# Editing a minibinder against a DUF3263 protein

The target is a DUF3263 domain-containing protein from Actinomycetes, and the sequence shown may be just one domain of it. Its site is mostly helical, with nonpolar side chains flanked by polar and basic ones.

Target: MTTDGHQPLSERDRAIIRAAAGTHRDASEELAALTYASGMSLAKTWQRLAELMADQEAWEAEPVAMDLLQRRRRATGARGRRRSTSGA

Starting binder, 71 residues: SDEIEEFVEFLARRARELASAGYSLEDILDALFEMLMEFFARVPDSMSPEEDERFDREVDRIVERVIAALQ

This is the structural model for those sequences.
Amino acid sequence: MTTDGHQPLSERDRAIIRAAAGTHRDASEELAALTYASGMSLAKTWQRLAELMADQEAWEAEPVAMDLLQRRRRATGARGRRRSTSGA
Amino acid sequence: SDEIEEFVEFLARRARELASAGYSLEDILDALFEMLMEFFARVPDSMSPEEDERFDREVDRIVERVIAALQ
């Protein structure tokens, strides 16, 4: 029963989303970019990112970056998503 | 709290299992992020400042250990 989901994104939120959606040479550079963008610990940065990925206002504010982030996550999951054991 | 400590232990164990199974760093971090996402969705209230700092350090440590294990 929240009043709404109408909370504007901060500049920090946008920076986190853009860092997560960005292209990085490897996972270590992505982690560094995320924590640099947020100015927070990795755990807090990931916590905020998770909240933003579930937040419709974040999608409306950063649609291109969120689309890139989602496509990245789907590609990772696709590599091992199948329930391959007893079903096959 | 006890739930936080249990989660940190579970996260550490899962990270090591995946590293031992030969998953890439990207795949392991994605799995840890998903586990954290689920945990944050159900974390009831706020952590105390001490719990929050400890949680942050433990997550950092887990990730550092995964990176070291894959080298």

All structures and effects here come from computation, not from experiment. Each mutant is built on the running best, initially the starting binder. Residues belong to the binder unless marked as the target's.

## Mutant 1

Is predicted binding better after p.Leu29Gly and p.Leu36Ser, or not?

Result: Not. It is far worse. In helix 2, both leucines pack against target Trp46, and Leu29 also meets target Leu31. The mutant cannot be placed reliably, probably because glycine and serine remove that nonpolar cover.

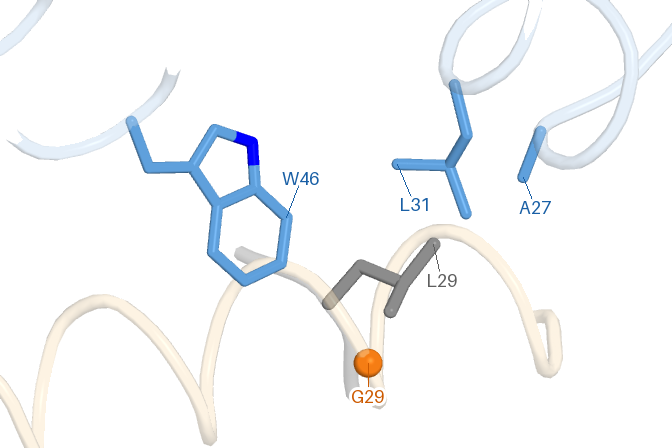
p.Leu29Gly overlaid on the earlier pose beside target Leu31 and Trp46, with the old side chain gray, the new orange and target residues blue. In every panel, a dashed line is a polar contact in that particular model; the text counts only contacts that most of the models share.

## Mutant 2

What is your estimate: do p.Asp27Glu, p.Phe40Leu and p.Val63Ala strengthen, weaken or preserve binding?

Result: They weaken it, by this estimate. Position 27 loses its salt bridge to target Arg79. Leu40 still meets target Gln47, but Ala63 only grazes target Leu42, where valine packs. Thinner packing may outweigh new contacts from Phe33 and Asp60.

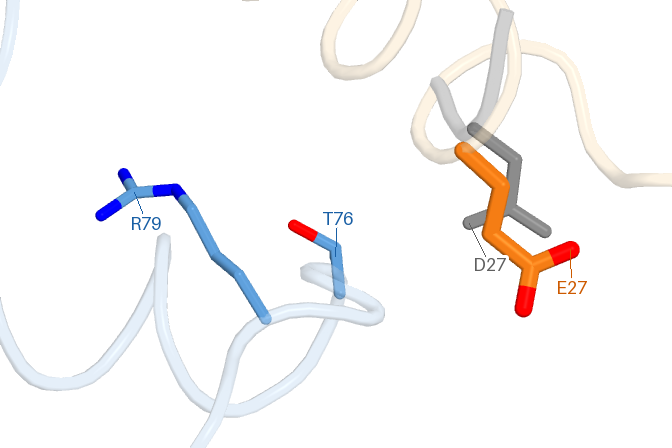
p.Asp27Glu with target Thr76 and Arg79.

## Mutant 3

Do p.Asp27Glu and p.Glu34Asp leave predicted binding better or worse than the running best?

Result: Better, and both edits are kept. Here Glu27 pairs with target Arg79 and Arg83 and rests on target Thr76. Asp34 bridges to target Arg73, whereas Glu34 has no stable partner. Acids plausibly suit this arginine-rich stretch, though mutant 2 shows that Glu27's contacts depend on context.

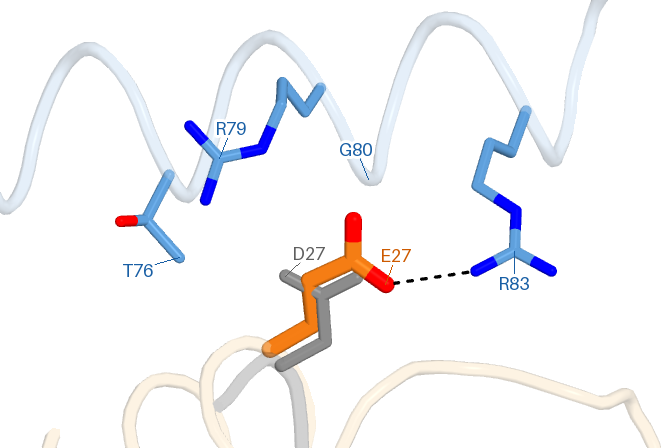
p.Asp27Glu with target Thr76, Arg79 and Arg83.

## Mutant 4

Are p.Met37Val and p.Asp56Asn predicted to be favourable for binding?

Result: Yes, favourable, and both are carried forward. Val37 keeps methionine's contact with target Ala50 and adds target Arg73. In helix 3, Asn56 trades a salt bridge with target Lys44 for a hydrogen bond to target Gln47. Asp52 and Asp60 also gain hydrogen bonds, perhaps offsetting contacts lost by Tyr23 and Glu26.

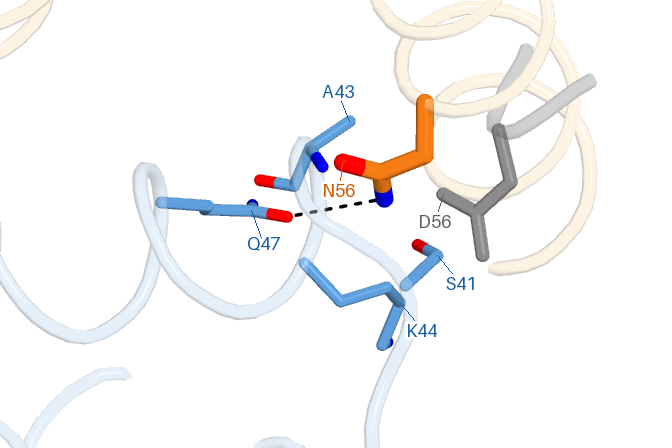
p.Asp56Asn with target Ala43, Lys44 and Gln47.

## Mutant 5

Is the mutant with p.Asp30Trp, p.Phe40Gln and p.Asn56Tyr a weaker or stronger predicted partner?

Result: Much weaker, it appears. Trp30 extends beyond target Thr76 to target Leu69, Arg72 and Arg73. However, Gln40 gives up phenylalanine's packing on target Gln47, and Tyr56 loses the hydrogen bond to it. Added bulk seems not to repay these losses.

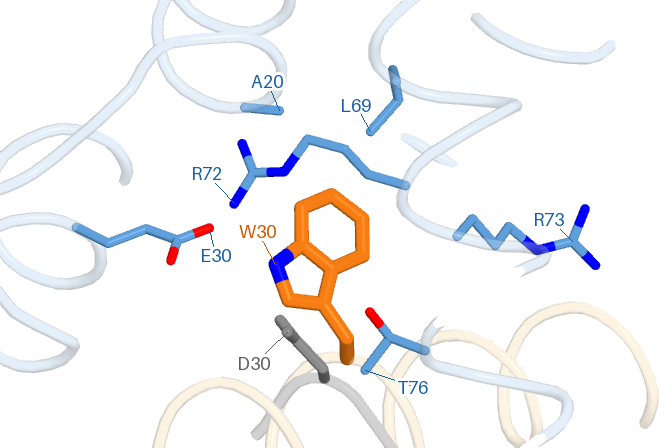
p.Asp30Trp with target Leu69, Arg72, Arg73 and Thr76.

## Mutant 6

Is modelled binding better after p.Leu32Glu and p.Asp34Glu, or not?

Result: Not. It is much worse, with no dependable placement. Glu32 puts a charge where leucine lies against target Trp46, which is probably costly. The longer Glu34 may also disturb aspartate's pairing with target Arg73.

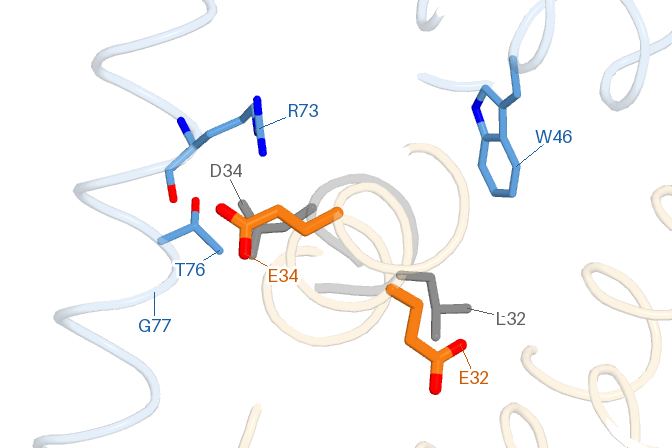
p.Asp34Glu and p.Leu32Glu with target Trp46 and Arg73.

## Mutant 7

Would you estimate that p.Glu38Lys and p.Asp60Leu strengthen, weaken or preserve binding?

Result: They weaken it greatly, by this estimate, and the docking becomes uncertain. Lysine reverses the charge that pairs with target Arg73. Leucine's side chain cannot make Asp60's hydrogen bonds to target Ser41 and the backbone of target Ala43. Either edit could be responsible.

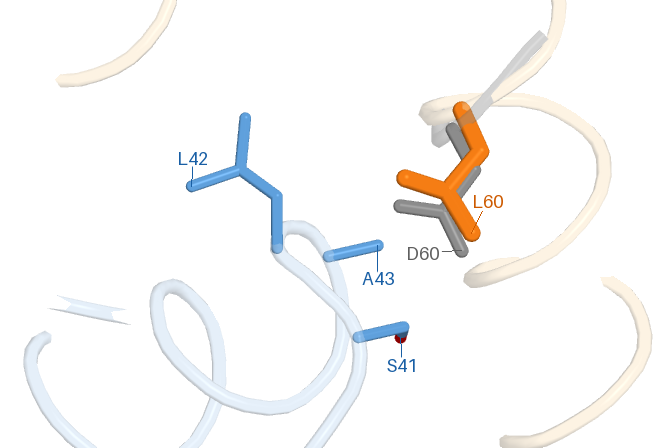
p.Asp60Leu overlaid on the earlier pose beside target Ser41, Leu42 and Ala43.

## Mutant 8

Do p.Leu25Tyr and p.Glu27Asp leave computed binding better or worse than the running best?

Result: Far worse, with no convincing arrangement on the target. Leu25 sits against target Ala27, where tyrosine may fit poorly. Glu27 has no lasting contact in the running best, so contacts say little about shortening it.

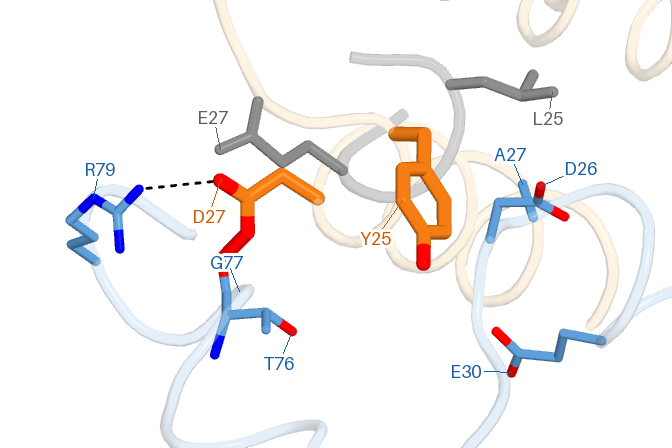
p.Leu25Tyr and p.Glu27Asp with target Ala27 and Arg79.

## Mutant 9

Are p.Leu25Ala, p.Asp34Glu and p.Ile67Trp expected to be favourable for binding?

Result: No, strongly unfavourable. Ala25 loses touch with target Ala27, and Glu34 merely brushes target Arg73 instead of forming a salt bridge. Ile67 hardly reaches the target, while Trp67 packs on target Ala27 and Ser28, apparently without compensating.

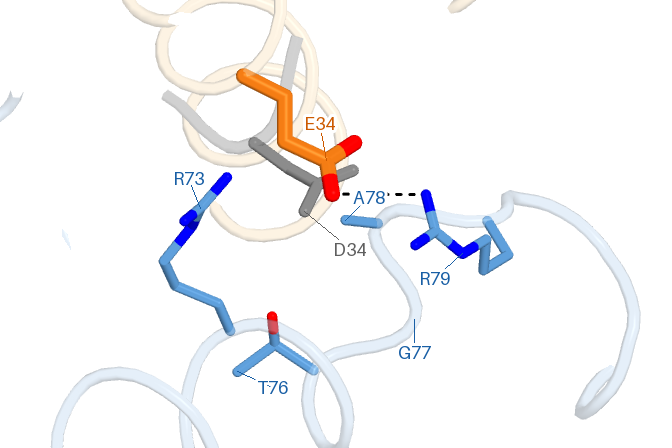
p.Asp34Glu with target Arg73 and Ala78.

## Mutant 10

Is the mutant with p.Glu26Ile and p.Val37Ile a weaker or stronger predicted partner?

Result: Apparently neither, so the running best stays. Ile26 packs on target Asp26 and Ala27, improving on glutamate's glancing touch. Ile37 keeps valine's contacts and adds target Met53. The extra packing brings no evident gain.

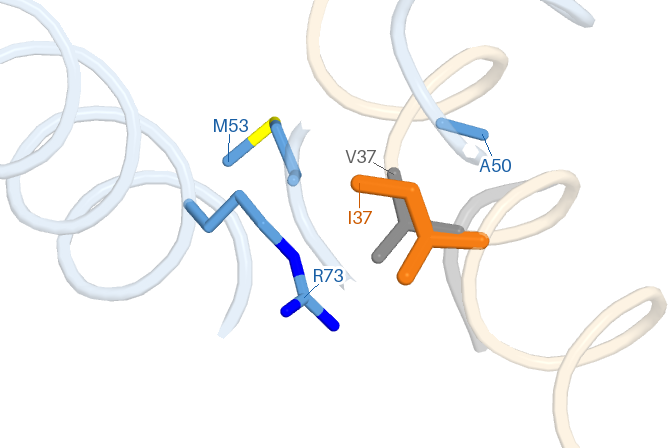
p.Val37Ile with target Ala50, Met53 and Arg73.

## Mutant 11

Is predicted binding better after p.Leu29Met, p.Asn56Gln and p.Asp60Trp, or not?

Result: Not. It is far worse, and no trustworthy complex emerges. Tryptophan removes Asp60's hydrogen-bonding carboxylate and adds bulk, a likely cause. The longer Met29 and Gln56 might also upset contacts with target Trp46 and Gln47, respectively.

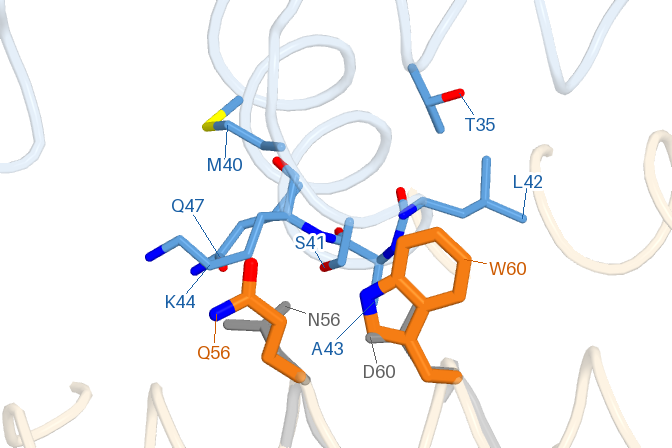
p.Asp60Trp and p.Asn56Gln overlaid on the earlier pose beside target Ser41, Ala43 and Gln47.

## Mutant 12

By your estimate, do p.Glu6Arg, p.Glu9Arg and p.Asp52Glu strengthen, weaken or preserve binding?

Result: They strengthen it, by this estimate, and all three are kept. Positions 6 and 9, in helix 1, make no stable target contact before or after. Glu52 retains the hydrogen bond to target Gln47 and adds packing there, but loses the salt bridge to target Lys44 and nears the like-charged target Glu51. Phe40 gains target Ala50. These mixed changes do not clearly explain the improvement.

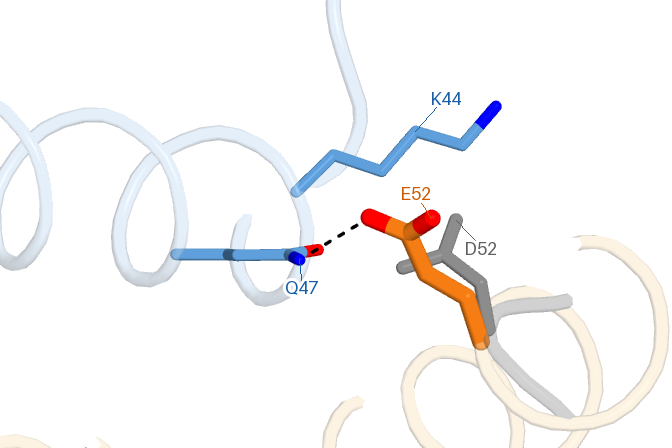
p.Asp52Glu with target Lys44 and Gln47.

## Mutant 13

Do p.Arg14Asn and p.Asp60Leu leave modelled binding better or worse than the running best?

Result: Far worse, with no reliable placement. Arg14 packs against target Arg81 despite their like charges. Losing that contact may matter, but the likelier cause is losing Asp60's hydrogen bonds, here to target Ser41 and the backbone of target Leu42 and Ala43.

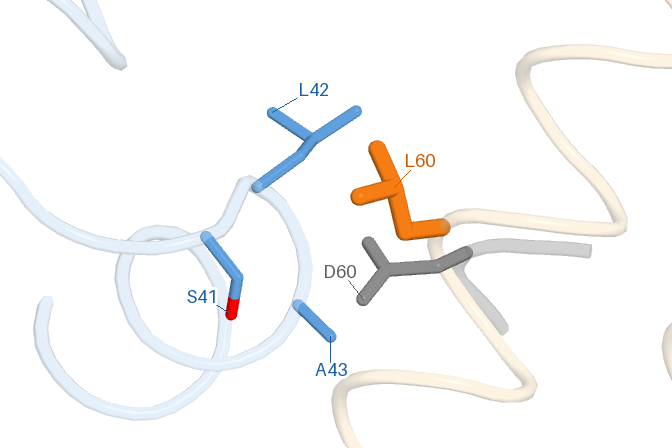
p.Asp60Leu with target Ser41, Leu42 and Ala43.

## Mutant 14

Are p.Tyr23Ala and p.Val43Asn predicted to be favourable for binding?

Result: Neutral, so neither is kept. Both lie in loops. Ala23 gives up tyrosine's packing on target Arg83, suggesting that this contact contributes little. Position 43 has no stable target partner either way.

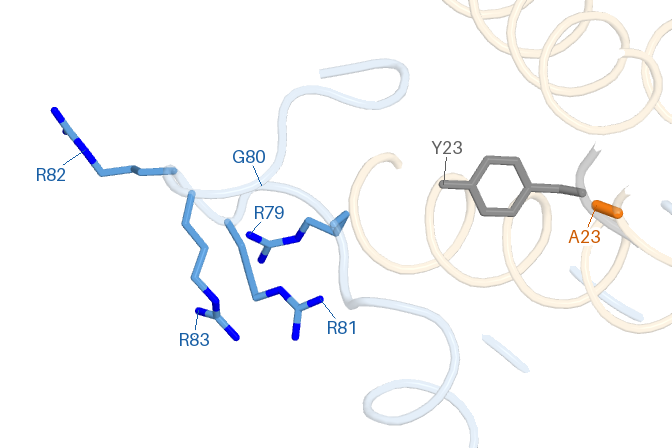
p.Tyr23Ala with target Arg79 to Arg83.

## Mutant 15

Is the mutant with p.Ala31Pro and p.Phe40Leu a weaker or stronger predicted partner?

Result: Weaker, it appears. Position 31 only skims target Thr76 with either residue, but proline may distort helix 2. Leu40 keeps target Gln47 and loses target Ala50, while Phe33 and Val59 each shed a contact.

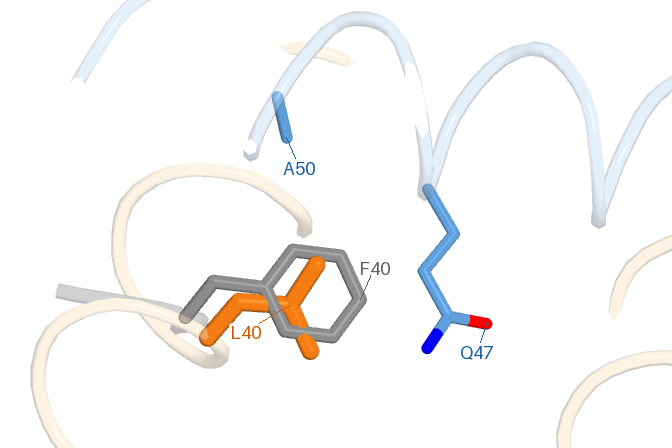
p.Phe40Leu with target Gln47 and Ala50.

## Mutant 16

Is computed binding better after p.Gly22Gln and p.Tyr23Val, or not?

Result: Not better; about unchanged, and neither is kept. Like glycine, Gln22 has no lasting target contact, and Val23 takes over tyrosine's packing on target Arg83. This loop seems tolerant.

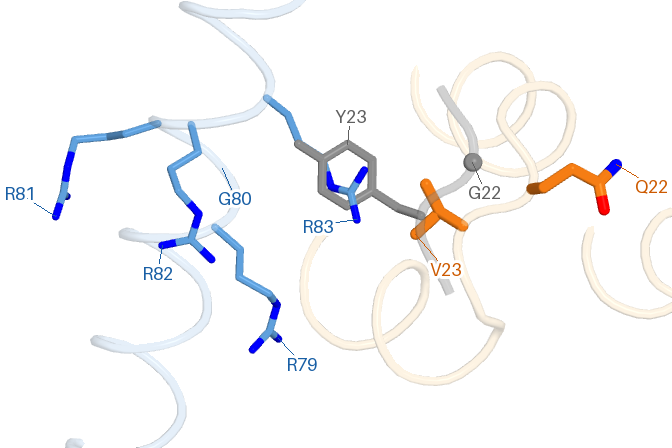
p.Tyr23Val and p.Gly22Gln with target Arg79 to Arg83.

## The final design

Mutant 12 is the best overall, with a confidently modelled interface and far better predicted binding than the start. It carries p.Glu6Arg, p.Glu9Arg, p.Asp27Glu, p.Glu34Asp, p.Met37Val, p.Asp52Glu and p.Asp56Asn.

Final binder: SDEIERFVRFLARRARELASAGYSLEEILDALFDMLVEFFARVPDSMSPEEEERFNREVDRIVERVIAALQ

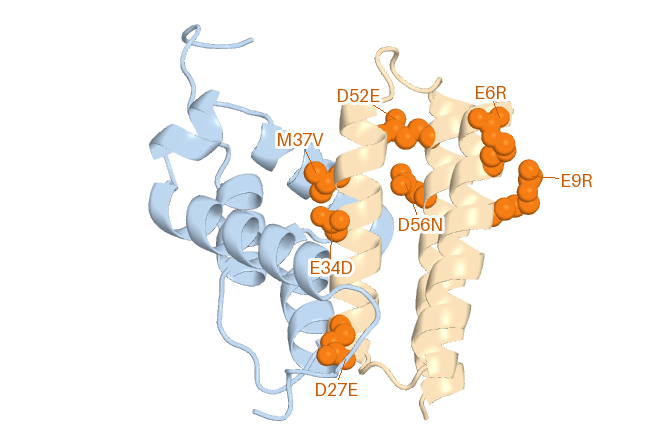
The final complex, with the target pale blue, the binder pale orange and side chains that differ from the start as orange spheres.

## What this target wants

Because edits always come in groups, preferences at single positions are inferences. The predictions favor a nonpolar core, with Leu29, Leu32, Phe33, Leu36, Val59 and Val63 around target Trp46. Leu25 covers target Ala27, while Phe40 and valine or isoleucine at 37 cover target Ala50.

Around this core, they favor acids facing the target's arginines: Glu26 and Asp30 at Arg72, and Asp34 and Glu38 at Arg73. Helix 3 supplies hydrogen bonds, from Glu52 and Asn56 to target Gln47 and from Asp60 to target Ser41 and the adjoining backbone.

The predictions argue against shrinking or charging the core, replacing Leu25 or Phe40, lengthening Asp34, reversing Glu38's charge, putting proline in helix 2, or making position 60 hydrophobic. Loop positions 22, 23 and 43 appear to leave more freedom.